# A nanobody against an archaeal nucleotidyltransferase domain

The target was a nucleotidyltransferase domain-containing protein from Archaea. Its site lay across helices and a strand, mixing exposed hydrophobic side chains with charged ones.

Target sequence: MSRDKLHPPALEKFLHEVNKKYSERIDKVILFGSYARGDYTQESDIDLLVVWKGKLLEGWEDLENIAADILVEYGVVISLKIVSPEEYKAMIDLQMPFIQTLEREGVVFG

Starting nanobody (VHH): EVQLVESGGGVVQPGGSLRLSCVASRITQDLEWMAWYRQTPGNQRDWLATITNEQRAVYADSVKGRFTVSRDNAKNTVYLQMNSLRPEDTALYYCRDSDGFYWGQGTLVTVSS

Computed backbone of the complex, before any changes:
Amino acid sequence: MSRDKLHPPALEKFLHEVNKKYSERIDKVILFGSYARGDYTQESDIDLLVVWKGKLLEGWEDLENIAADILVEYGVVISLKIVSPEEYKAMIDLQMPFIQTLEREGVVFG
Amino acid sequence: EVQLVESGGGVVQPGGSLRLSCVASRITQDLEWMAWYRQTPGNQRDWLATITNEQRAVYADSVKGRFTVSRDNAKNTVYLQMNSLRPEDTALYYCRDSDGFYWGQGTLVTVSS
Repeated sequence: MSRDKLHPPALEKFLHEVNKKYSERIDKVILFGSYARGDYTQESDIDLLVVWKGKLLEGWEDLENIAADILVEYGVVISLKIVSPEEYKAMIDLQMPFIQTLEREGVVFG
Repeated sequence: EVQLVESGGGVVQPGGSLRLSCVASRITQDLEWMAWYRQTPGNQRDWLATITNEQRAVYADSVKGRFTVSRDNAKNTVYLQMNSLRPEDTALYYCRDSDGFYWGQGTLVTVSS
């Protein structure tokens, strides 16, 4: 389909802020869970995996701060899993069910 | 949700060994994997090892051959056996699970001559 995809405003804002501030430290962002499947409700979290190239503690602090701002502005919880590229590769090498789920239903950004 | 408590840290000489434990205090979910990290002085928090509920394990290159992760599902506990310890292994050690978004307090390992 050549039609532009619509994304929830909260997700669009999160991705914009992350790309604006931290693009050099992001390998990829993967949407998963109910938002990726399209079966979310008003109470559903937006589930994201962030493959973070920077210092892991800074990733947790910085990205959680953006997620907190989104919660205040949009009332939507962004649930983050933050892993290093080495950790992400290890998960792939183990063929973890989580990775298989990401491959089946995940939406990759960046 | 699951609270993870790290323990077993201490002071050891270079070449020594320690066994760390991480106990999940809730048992309401199947933890697909658990992982170990450490934070050295200077604030880098680095991934070390991951083990699945099926006992398959992978390691960061920095600890491969010296550290072994293992898991006792009946006790809801993951272990990190650390051998041939070096001064650069001095750090706070943390565990994390597949569902967790929170870091615990960690357990301190000091390797000093």

Residues are numbered sequentially along each chain, not by an antibody scheme. Every structure and binding effect here was computed, not measured.

At the start, the binder's CDR1 and CDR2 covered the target's Ala90, Met91, Leu94 and Met96, its CDR3 reached the strand around Lys81, and its framework met Leu56, Leu57, Trp60 and Glu87. Each round made swaps in the running best, and only predicted improvements were kept.

## The CDR loops and the target's Leu94 region

Round 1 introduced Glu32Phe, Val58Trp and Asp99Tyr, and this sequence was predicted to bind far more loosely. The binder's Glu32 had rested on the target's Pro97 and hydrogen-bonded to its Phe98 backbone, which phenylalanine's side chain cannot do. Val58 had sat against the target's Ala90 and Leu94, while Asp99 grazed its Lys81. The aromatic rings may have been too bulky, but no reliable pose emerged to show it.

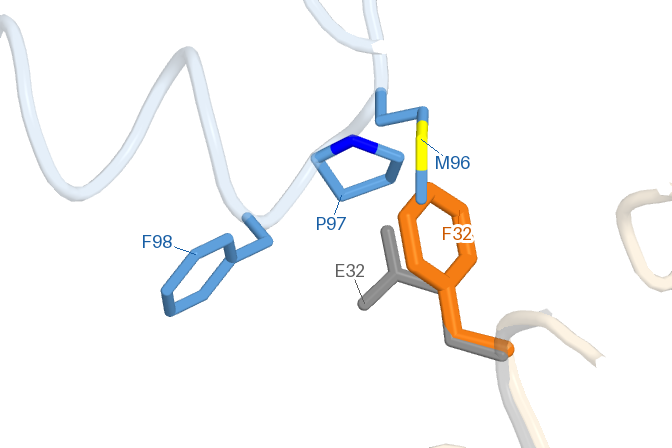
Glu32Phe laid onto the earlier pose near the target's Met96, Pro97 and Phe98, with the old side chain gray, the new orange and target residues blue. These views use one predicted model apiece and draw its polar contacts as dashes; only those that persist from model to model count as bonds in the text.

In round 2, the model suggested that Thr50Lys, Val58Lys and Phe101His left affinity about where it was. Lys50 reached much further than threonine, forming a salt bridge with the target's Glu87 and lying along its Met91, Leu94 and Met96. Lys58 kept valine's contacts, presumably through its aliphatic stem. His101 lost touch with the target's Ser79, so gains and losses may have cancelled.

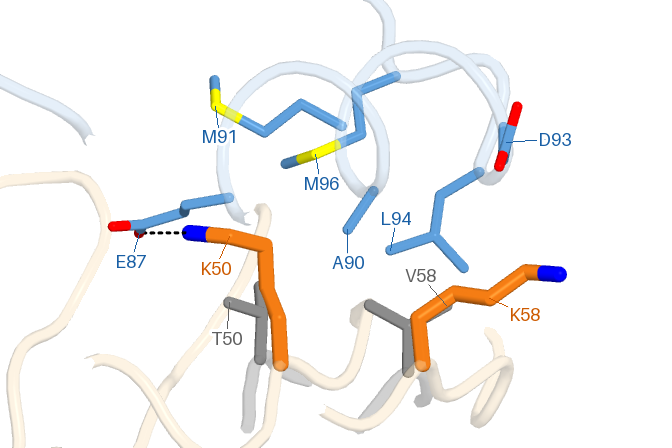
Thr50Lys and Val58Lys near the target's Glu87, Ala90, Met91, Leu94 and Met96.

Round 3's variant, Glu32Met with Ala35Glu and Ala57Leu, was predicted to be strongly affinity-lowering. Methionine could not replace Glu32's hydrogen bond, and the alanines had made little or no target contact. Position 35 usually faces into the nanobody fold, where a charge could be costly, but without a credible pose that remained a guess.

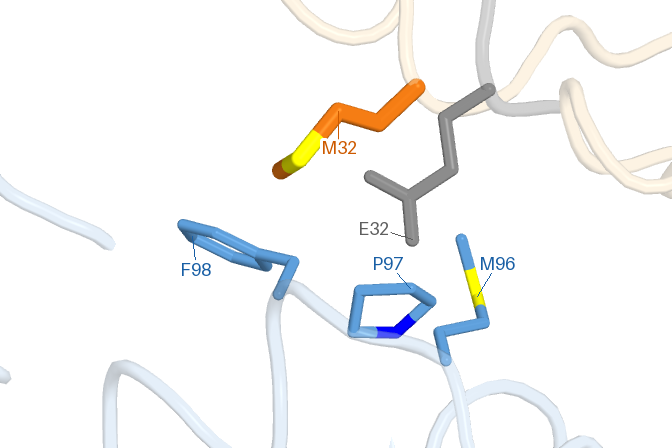
Glu32Met beside the target's Met96, Pro97 and Phe98.

Round 4 brought Asp30Glu and Arg56Asn, and predicted binding improved. Neither residue at binder position 30 held a steady contact. Arg56 had lain against the target's Leu94 and hydrogen-bonded to its backbone, whereas Asn56 only brushed its Met96 and Pro97. The gains came elsewhere: the binder's Thr50 hydrogen-bonded to the target's Glu87, Asp99 paired with its Lys81, and Phe101 met its Glu64. Perhaps the shorter side chain let the loops settle differently. Both swaps entered the running best.

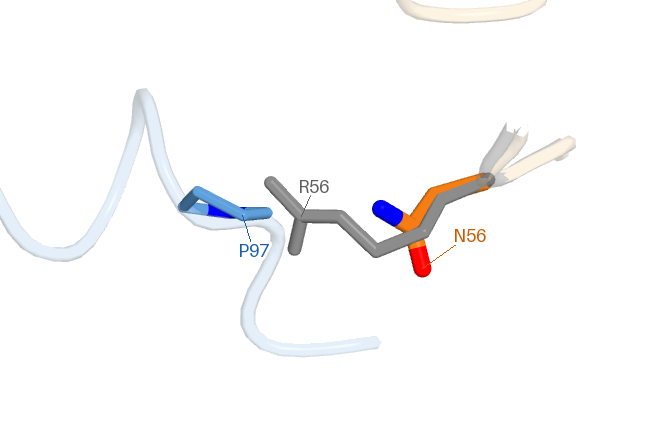
Arg56Asn near the target's Pro97, with the old binder laid onto the new pose.

In round 5, Trp33Leu and Val58Thr rendered the binder much less potent in the prediction. Trp33 had spanned the target's Lys81, Val83, Met91 and Phe98, and Val58 had covered its Ala90, Leu94 and Met96. Shrinking one and adding a hydroxyl to the other may have weakened the hydrophobic contact, though the complex was too uncertain to inspect.

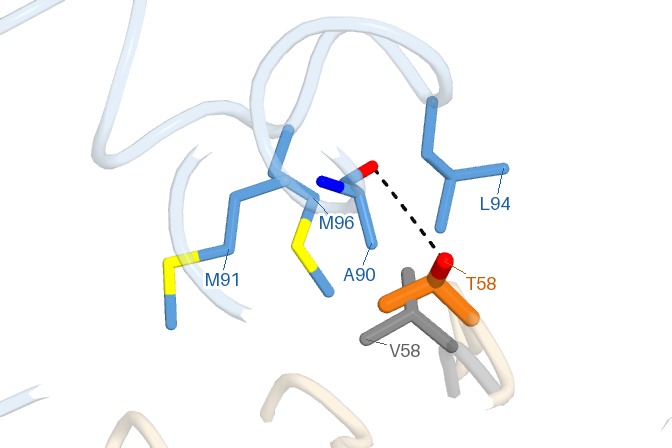
Val58Thr among the target's Ala90, Met91, Leu94 and Met96.

Round 6's Thr52Tyr and Phe101Met variant was expected to bind about as well as the running best. Tyr52 kept threonine's contact with the target's Met96 and added its Met91. Phe101 had leaned on the target's Glu64 and Leu80, while methionine only skimmed Glu64. CDR2's gain plausibly offset CDR3's loss.

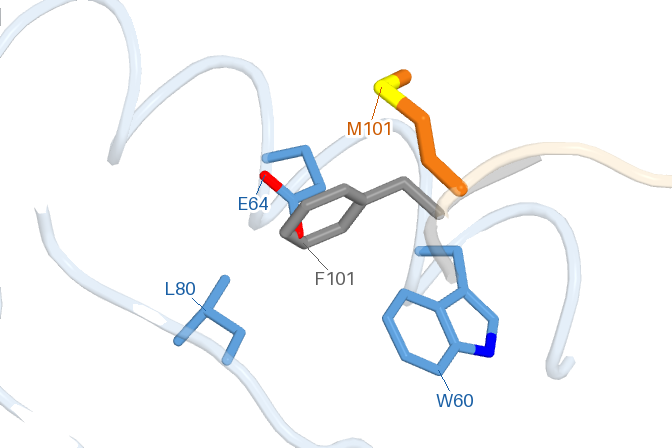
Phe101Met near the target's Trp60, Glu64 and Leu80.

## CDR1, CDR3 and the surface around Met91

Round 7 combined Leu31Ser, Trp33Leu and Asp99Leu, and the sequence was predicted to bind more tightly. Binder position 31 had no lasting contact before or after. Leu33 covered the target's Met91 and Met96, a smaller footprint than tryptophan's. Leu99 traded aspartate's salt bridge with the target's Lys81 for nonpolar contact with its Phe98.

The pose shifted too. The binder's Glu30 took over the bridge to Lys81, and Tyr37 hydrogen-bonded to the target's Ser84, while Arg45 and Trp47 gave up some packing. In CDR3, Arg96 now paired with the target's Glu87, and Phe101 nestled among its Leu56, Leu57, Trp60 and Ile82. Trp33Leu had also appeared in round 5, so its effect seemed to depend on its companions. All three swaps were carried into the running best.

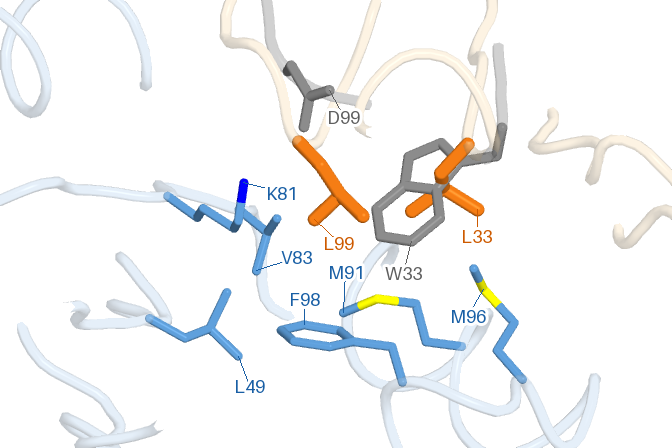
Trp33Leu and Asp99Leu near the target's Lys81, Val83, Met91, Met96 and Phe98, with the old binder laid onto the new pose.

In round 8, the model suggested that Arg96Tyr and Phe101Glu left affinity far lower, and it found no convincing pose. Besides its salt bridge, Arg96 had touched the target's Leu56 and hydrogen-bonded to its Ile82 backbone. Tyrosine removed the positive charge, while glutamate put a carboxylate where Phe101 had met hydrophobic side chains. Either could have been enough.

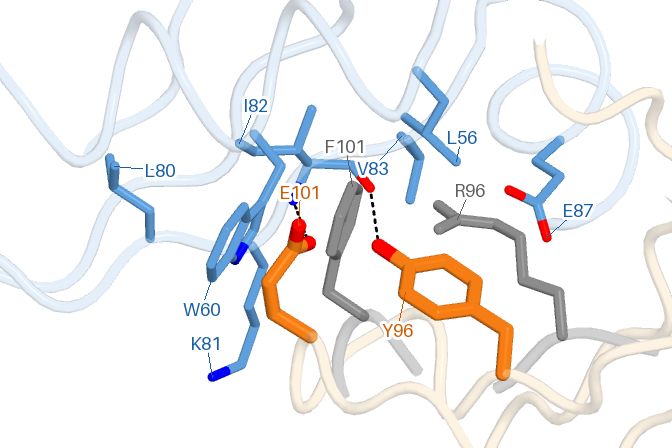
Arg96Tyr and Phe101Glu near the target's Leu56, Trp60, Ile82 and Glu87.

Round 9's variant, Met34Val with Ser98Leu, came out as strongly affinity-lowering in the model and could not be placed reliably. Met34 had no steady target contact and normally belongs to the nanobody's core. Ser98 had hydrogen-bonded to the target's Glu87, so leucine probably cost that bond and crowded a polar spot.

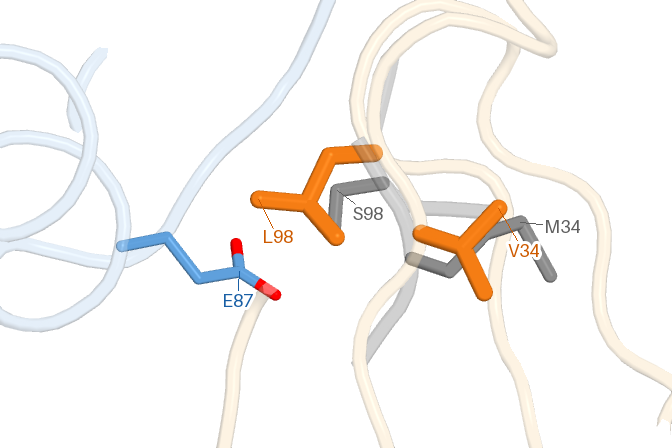
Ser98Leu and Met34Val, with the target's Glu87.

Round 10 tried Glu30Ile, Ser31Leu and Leu33Phe, and predicted binding was essentially unchanged. Ile30 lost the salt bridge to the target's Lys81, and position 31 stayed out of contact. Phe33 covered the target's Met91 and Met96 as leucine had, suggesting that either hydrophobic shape would serve. New packing by the binder's Trp47, Thr50 and Leu99 may have balanced the lost bridge.

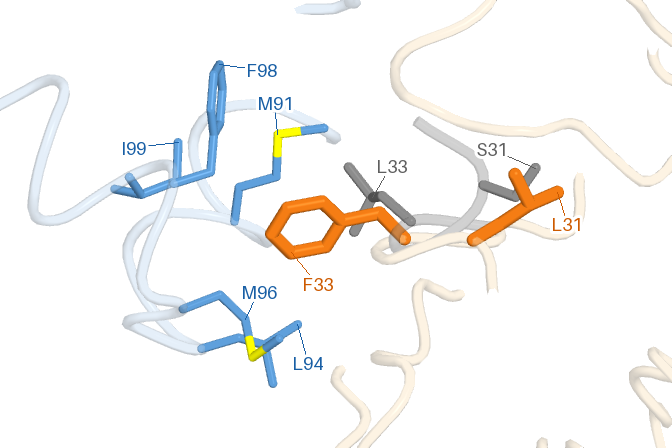
Leu33Phe and Ser31Leu near the target's Met91, Leu94, Met96 and Phe98.

In round 11, Asn56Tyr, Leu99Ile and Phe101Met rendered the binder far less potent by prediction, with no trustworthy pose. Asn56 had only grazed the target's Leu94, but Leu99 had rested on its Phe98, and Phe101 in the patch around its Trp60. Phe101Met had been tolerated in round 6, before the shift; the ring may have mattered more in its new surroundings.

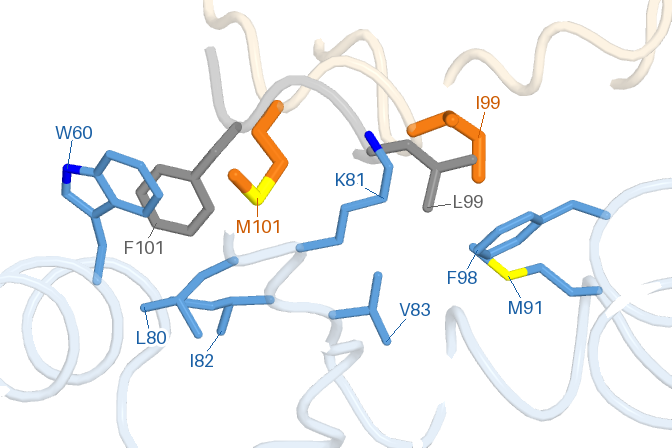
Phe101Met and Leu99Ile near the target's Trp60, Ile82, Met91 and Phe98.

Round 12's Glu30Ile, Thr52Asn and Asn53Asp variant was expected to bind about as avidly as the running best. Asn52 loosened threonine's contact with the target's Leu94 and Met96, and binder position 53 made no steady contact either way. The bridge to the target's Lys81 vanished again at no evident cost, suggesting that it contributed little.

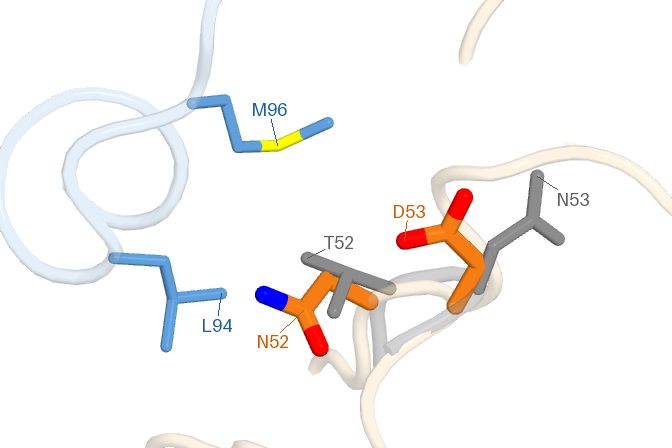
Thr52Asn and Asn53Asp near the target's Leu94 and Met96.

## CDR3, its neighbours and the target's Trp60 and Glu87

In round 13, the sequence containing Asn56Ser and Phe101Tyr was predicted to bind more loosely. Ser56 brushed the target's Leu94 just as asparagine had. Tyr101 kept the target's Trp60 and Ile82 but left its Leu56 and Leu57, hydrogen-bonding instead to its backbone at Leu80 and Lys81. The binder's Glu30 also lost its bridge. The new polar bonds apparently did not repay the lost packing.

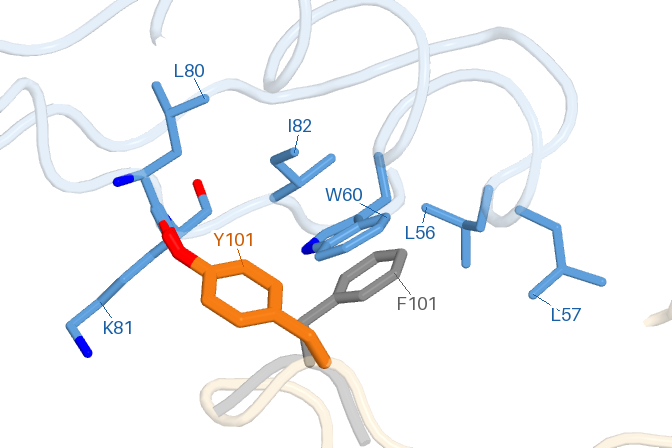
Phe101Tyr among the target's Leu56, Leu57, Trp60, Leu80, Lys81 and Ile82.

For round 14, the model suggested that Leu99Gln and Phe101Tyr left affinity much lower. The pose moved: Gln99 abandoned the target's Phe98 to hydrogen-bond with its Ser79, and Tyr101 left the hydrophobic patch for its Glu61. The binder's Leu33 and Tyr37 lost contacts as well. Finding polar partners seemed to draw CDR3 off the nonpolar surface.

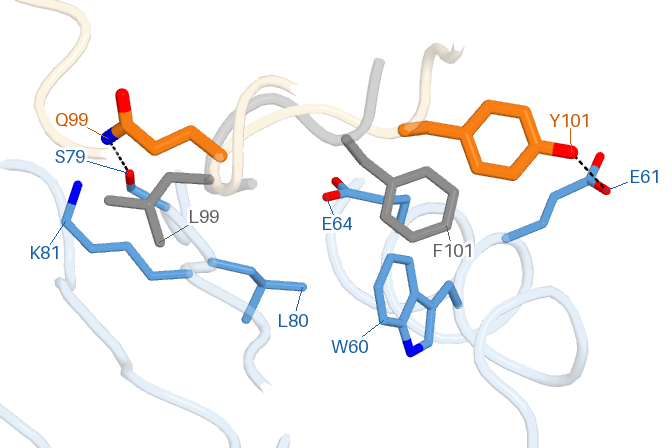
Phe101Tyr and Leu99Gln near the target's Trp60, Glu61 and Ser79, with the old binder laid onto the new pose.

Round 15's variant, Glu30Asp with Phe101Thr, was computed to be strongly affinity-lowering. The shorter Asp30 no longer paired with the target's Lys81. Thr101 kept only Trp60 of the target patch that phenylalanine had covered, and the binder's Tyr37 slipped off the target's Leu56. Since the bridge had been dispensable before, the missing ring was the likelier cause.

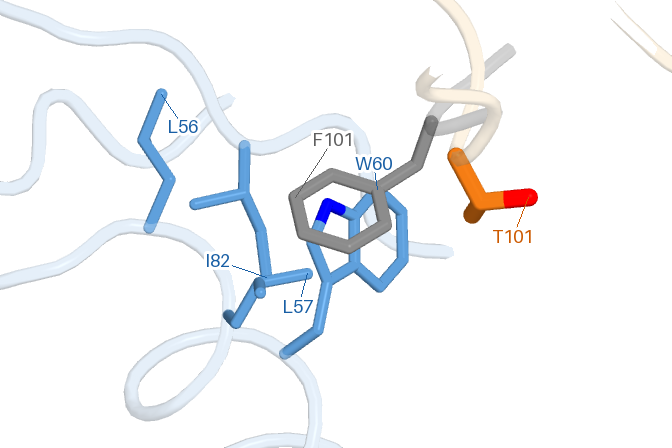
Phe101Thr facing the target's Leu56, Leu57, Trp60 and Ile82.

Round 16 paired Leu33Gly with Ser98Arg, and predicted binding was badly impaired. Glycine left the target's Met91 and Met96, and Arg98 lay across them instead of keeping serine's hydrogen bond to its Glu87. The pose shifted, and the binder's Tyr37 lost its bond to the target's Ser84. A charged side chain was probably a poor substitute for leucine on those methionines.

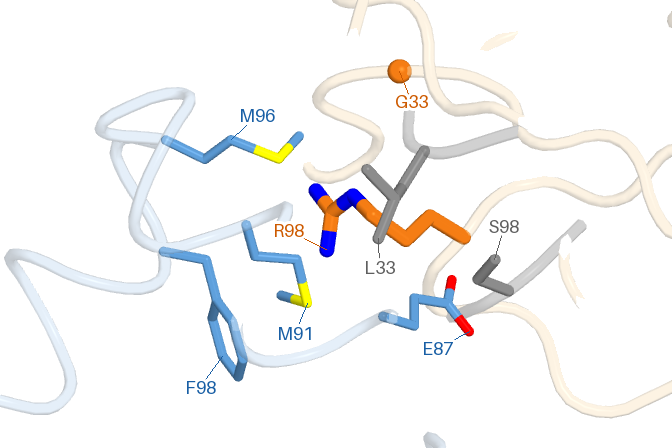
Ser98Arg and Leu33Gly near the target's Glu87, Met91, Met96 and Phe98.

In round 17, Glu32Phe and Ser98Met rendered the binder much less potent in the model, and no dependable pose formed. Glu32 had lain against the target's Met96, and Ser98 had bonded to its Glu87. Both polar residues became larger hydrophobes, echoing rounds 1, 3 and 9, though the blame could not be divided.

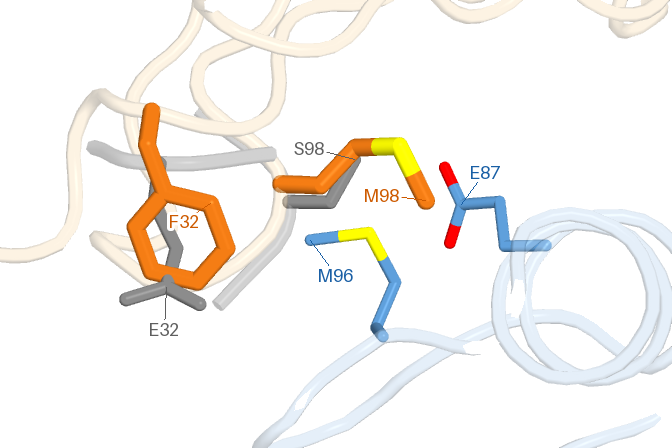
Ser98Met and Glu32Phe near the target's Glu87 and Met96.

Round 18's Glu32Asp, Ala57Arg and Arg96Lys variant was predicted to bind less avidly than the running best. Asp32 largely withdrew from the target's Met96, and Arg57, like alanine, only skimmed its Leu94. Lys96 preserved the salt bridge to the target's Glu87 but lost its Leu56 and the bond to its Ile82 backbone. Arginine's broad guanidinium group may have supplied more than charge.

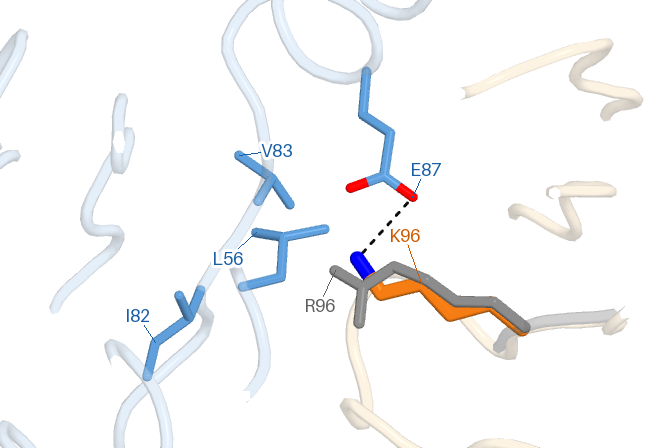
Arg96Lys near the target's Leu56, Ile82, Val83 and Glu87.

In round 19, the sequence containing Thr52Leu, Leu99Ile and Phe101Tyr was predicted to bind far more loosely. Leu52 kept the target's Leu94 but lost its Met96, and Ile99 moved from its Phe98 to its Lys81, Met91 and Met96. Tyr101 retained the target's Trp60 and hydrogen-bonded to its Leu56 backbone, but gave up packing with Leu57 and Ile82. Once more, the hydroxyl seemed to pull the ring out of place.

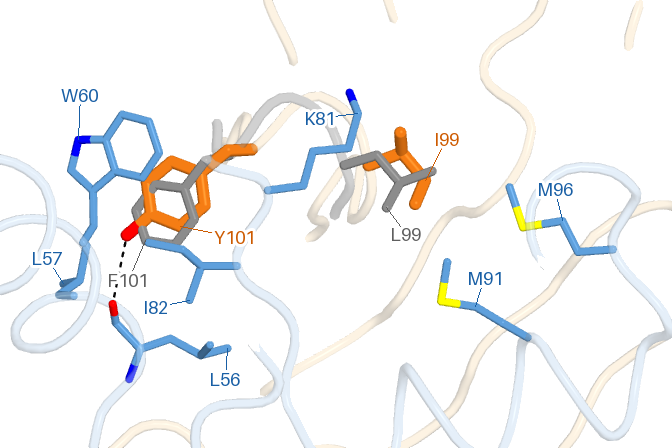
Phe101Tyr and Leu99Ile near the target's Leu56, Trp60, Ile82, Met91 and Met96.

## The whole interface

The best design came from round 7 and carried Asp30Glu, Leu31Ser, Trp33Leu, Arg56Asn and Asp99Leu. It was predicted to bind far better than the start, with moderate confidence in the modelled interface.

Final nanobody: EVQLVESGGGVVQPGGSLRLSCVASRITQESELMAWYRQTPGNQRDWLATITNEQNAVYADSVKGRFTVSRDNAKNTVYLQMNSLRPEDTALYYCRDSLGFYWGQGTLVTVSS

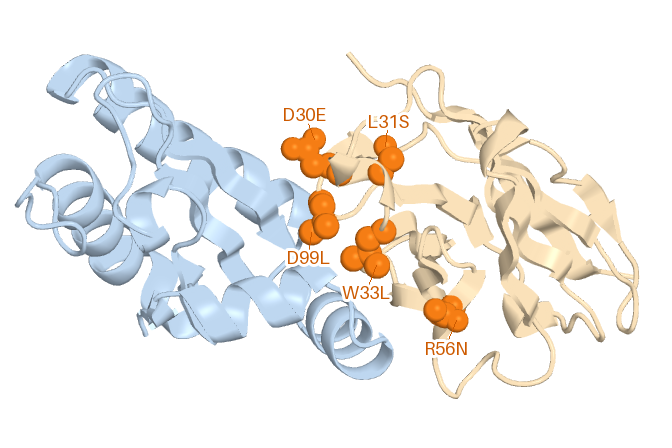
The final complex, with the target pale blue, the binder pale orange and side chains that differ from the start as orange spheres.

No swap was tried alone, so these preferences are inferences. The predictions favored nonpolar cover for two target patches. Around Leu56, Leu57, Trp60 and Ile82, they favored phenylalanine at binder position 101, supported by framework Tyr37 and Trp103. Over the target's Met91, Met96 and Phe98, they favored leucine or phenylalanine at position 33 and leucine at 99.

Between the patches, the target's Glu87 was best served by the binder's Arg96, a small hydrogen-bonding Ser98 and the hydroxyl of Tyr37. Glutamate was preferred at binder position 32, whereas positions 30, 31 and 52 allowed more variety.

In this pose, the predictions argued against replacing Phe101, even with tyrosine, and against bulk at 98, hydrophobes at 32, glycine at 33 or glutamine at 99. Above all, they disfavored trading hydrophobic packing for extra hydrogen bonds.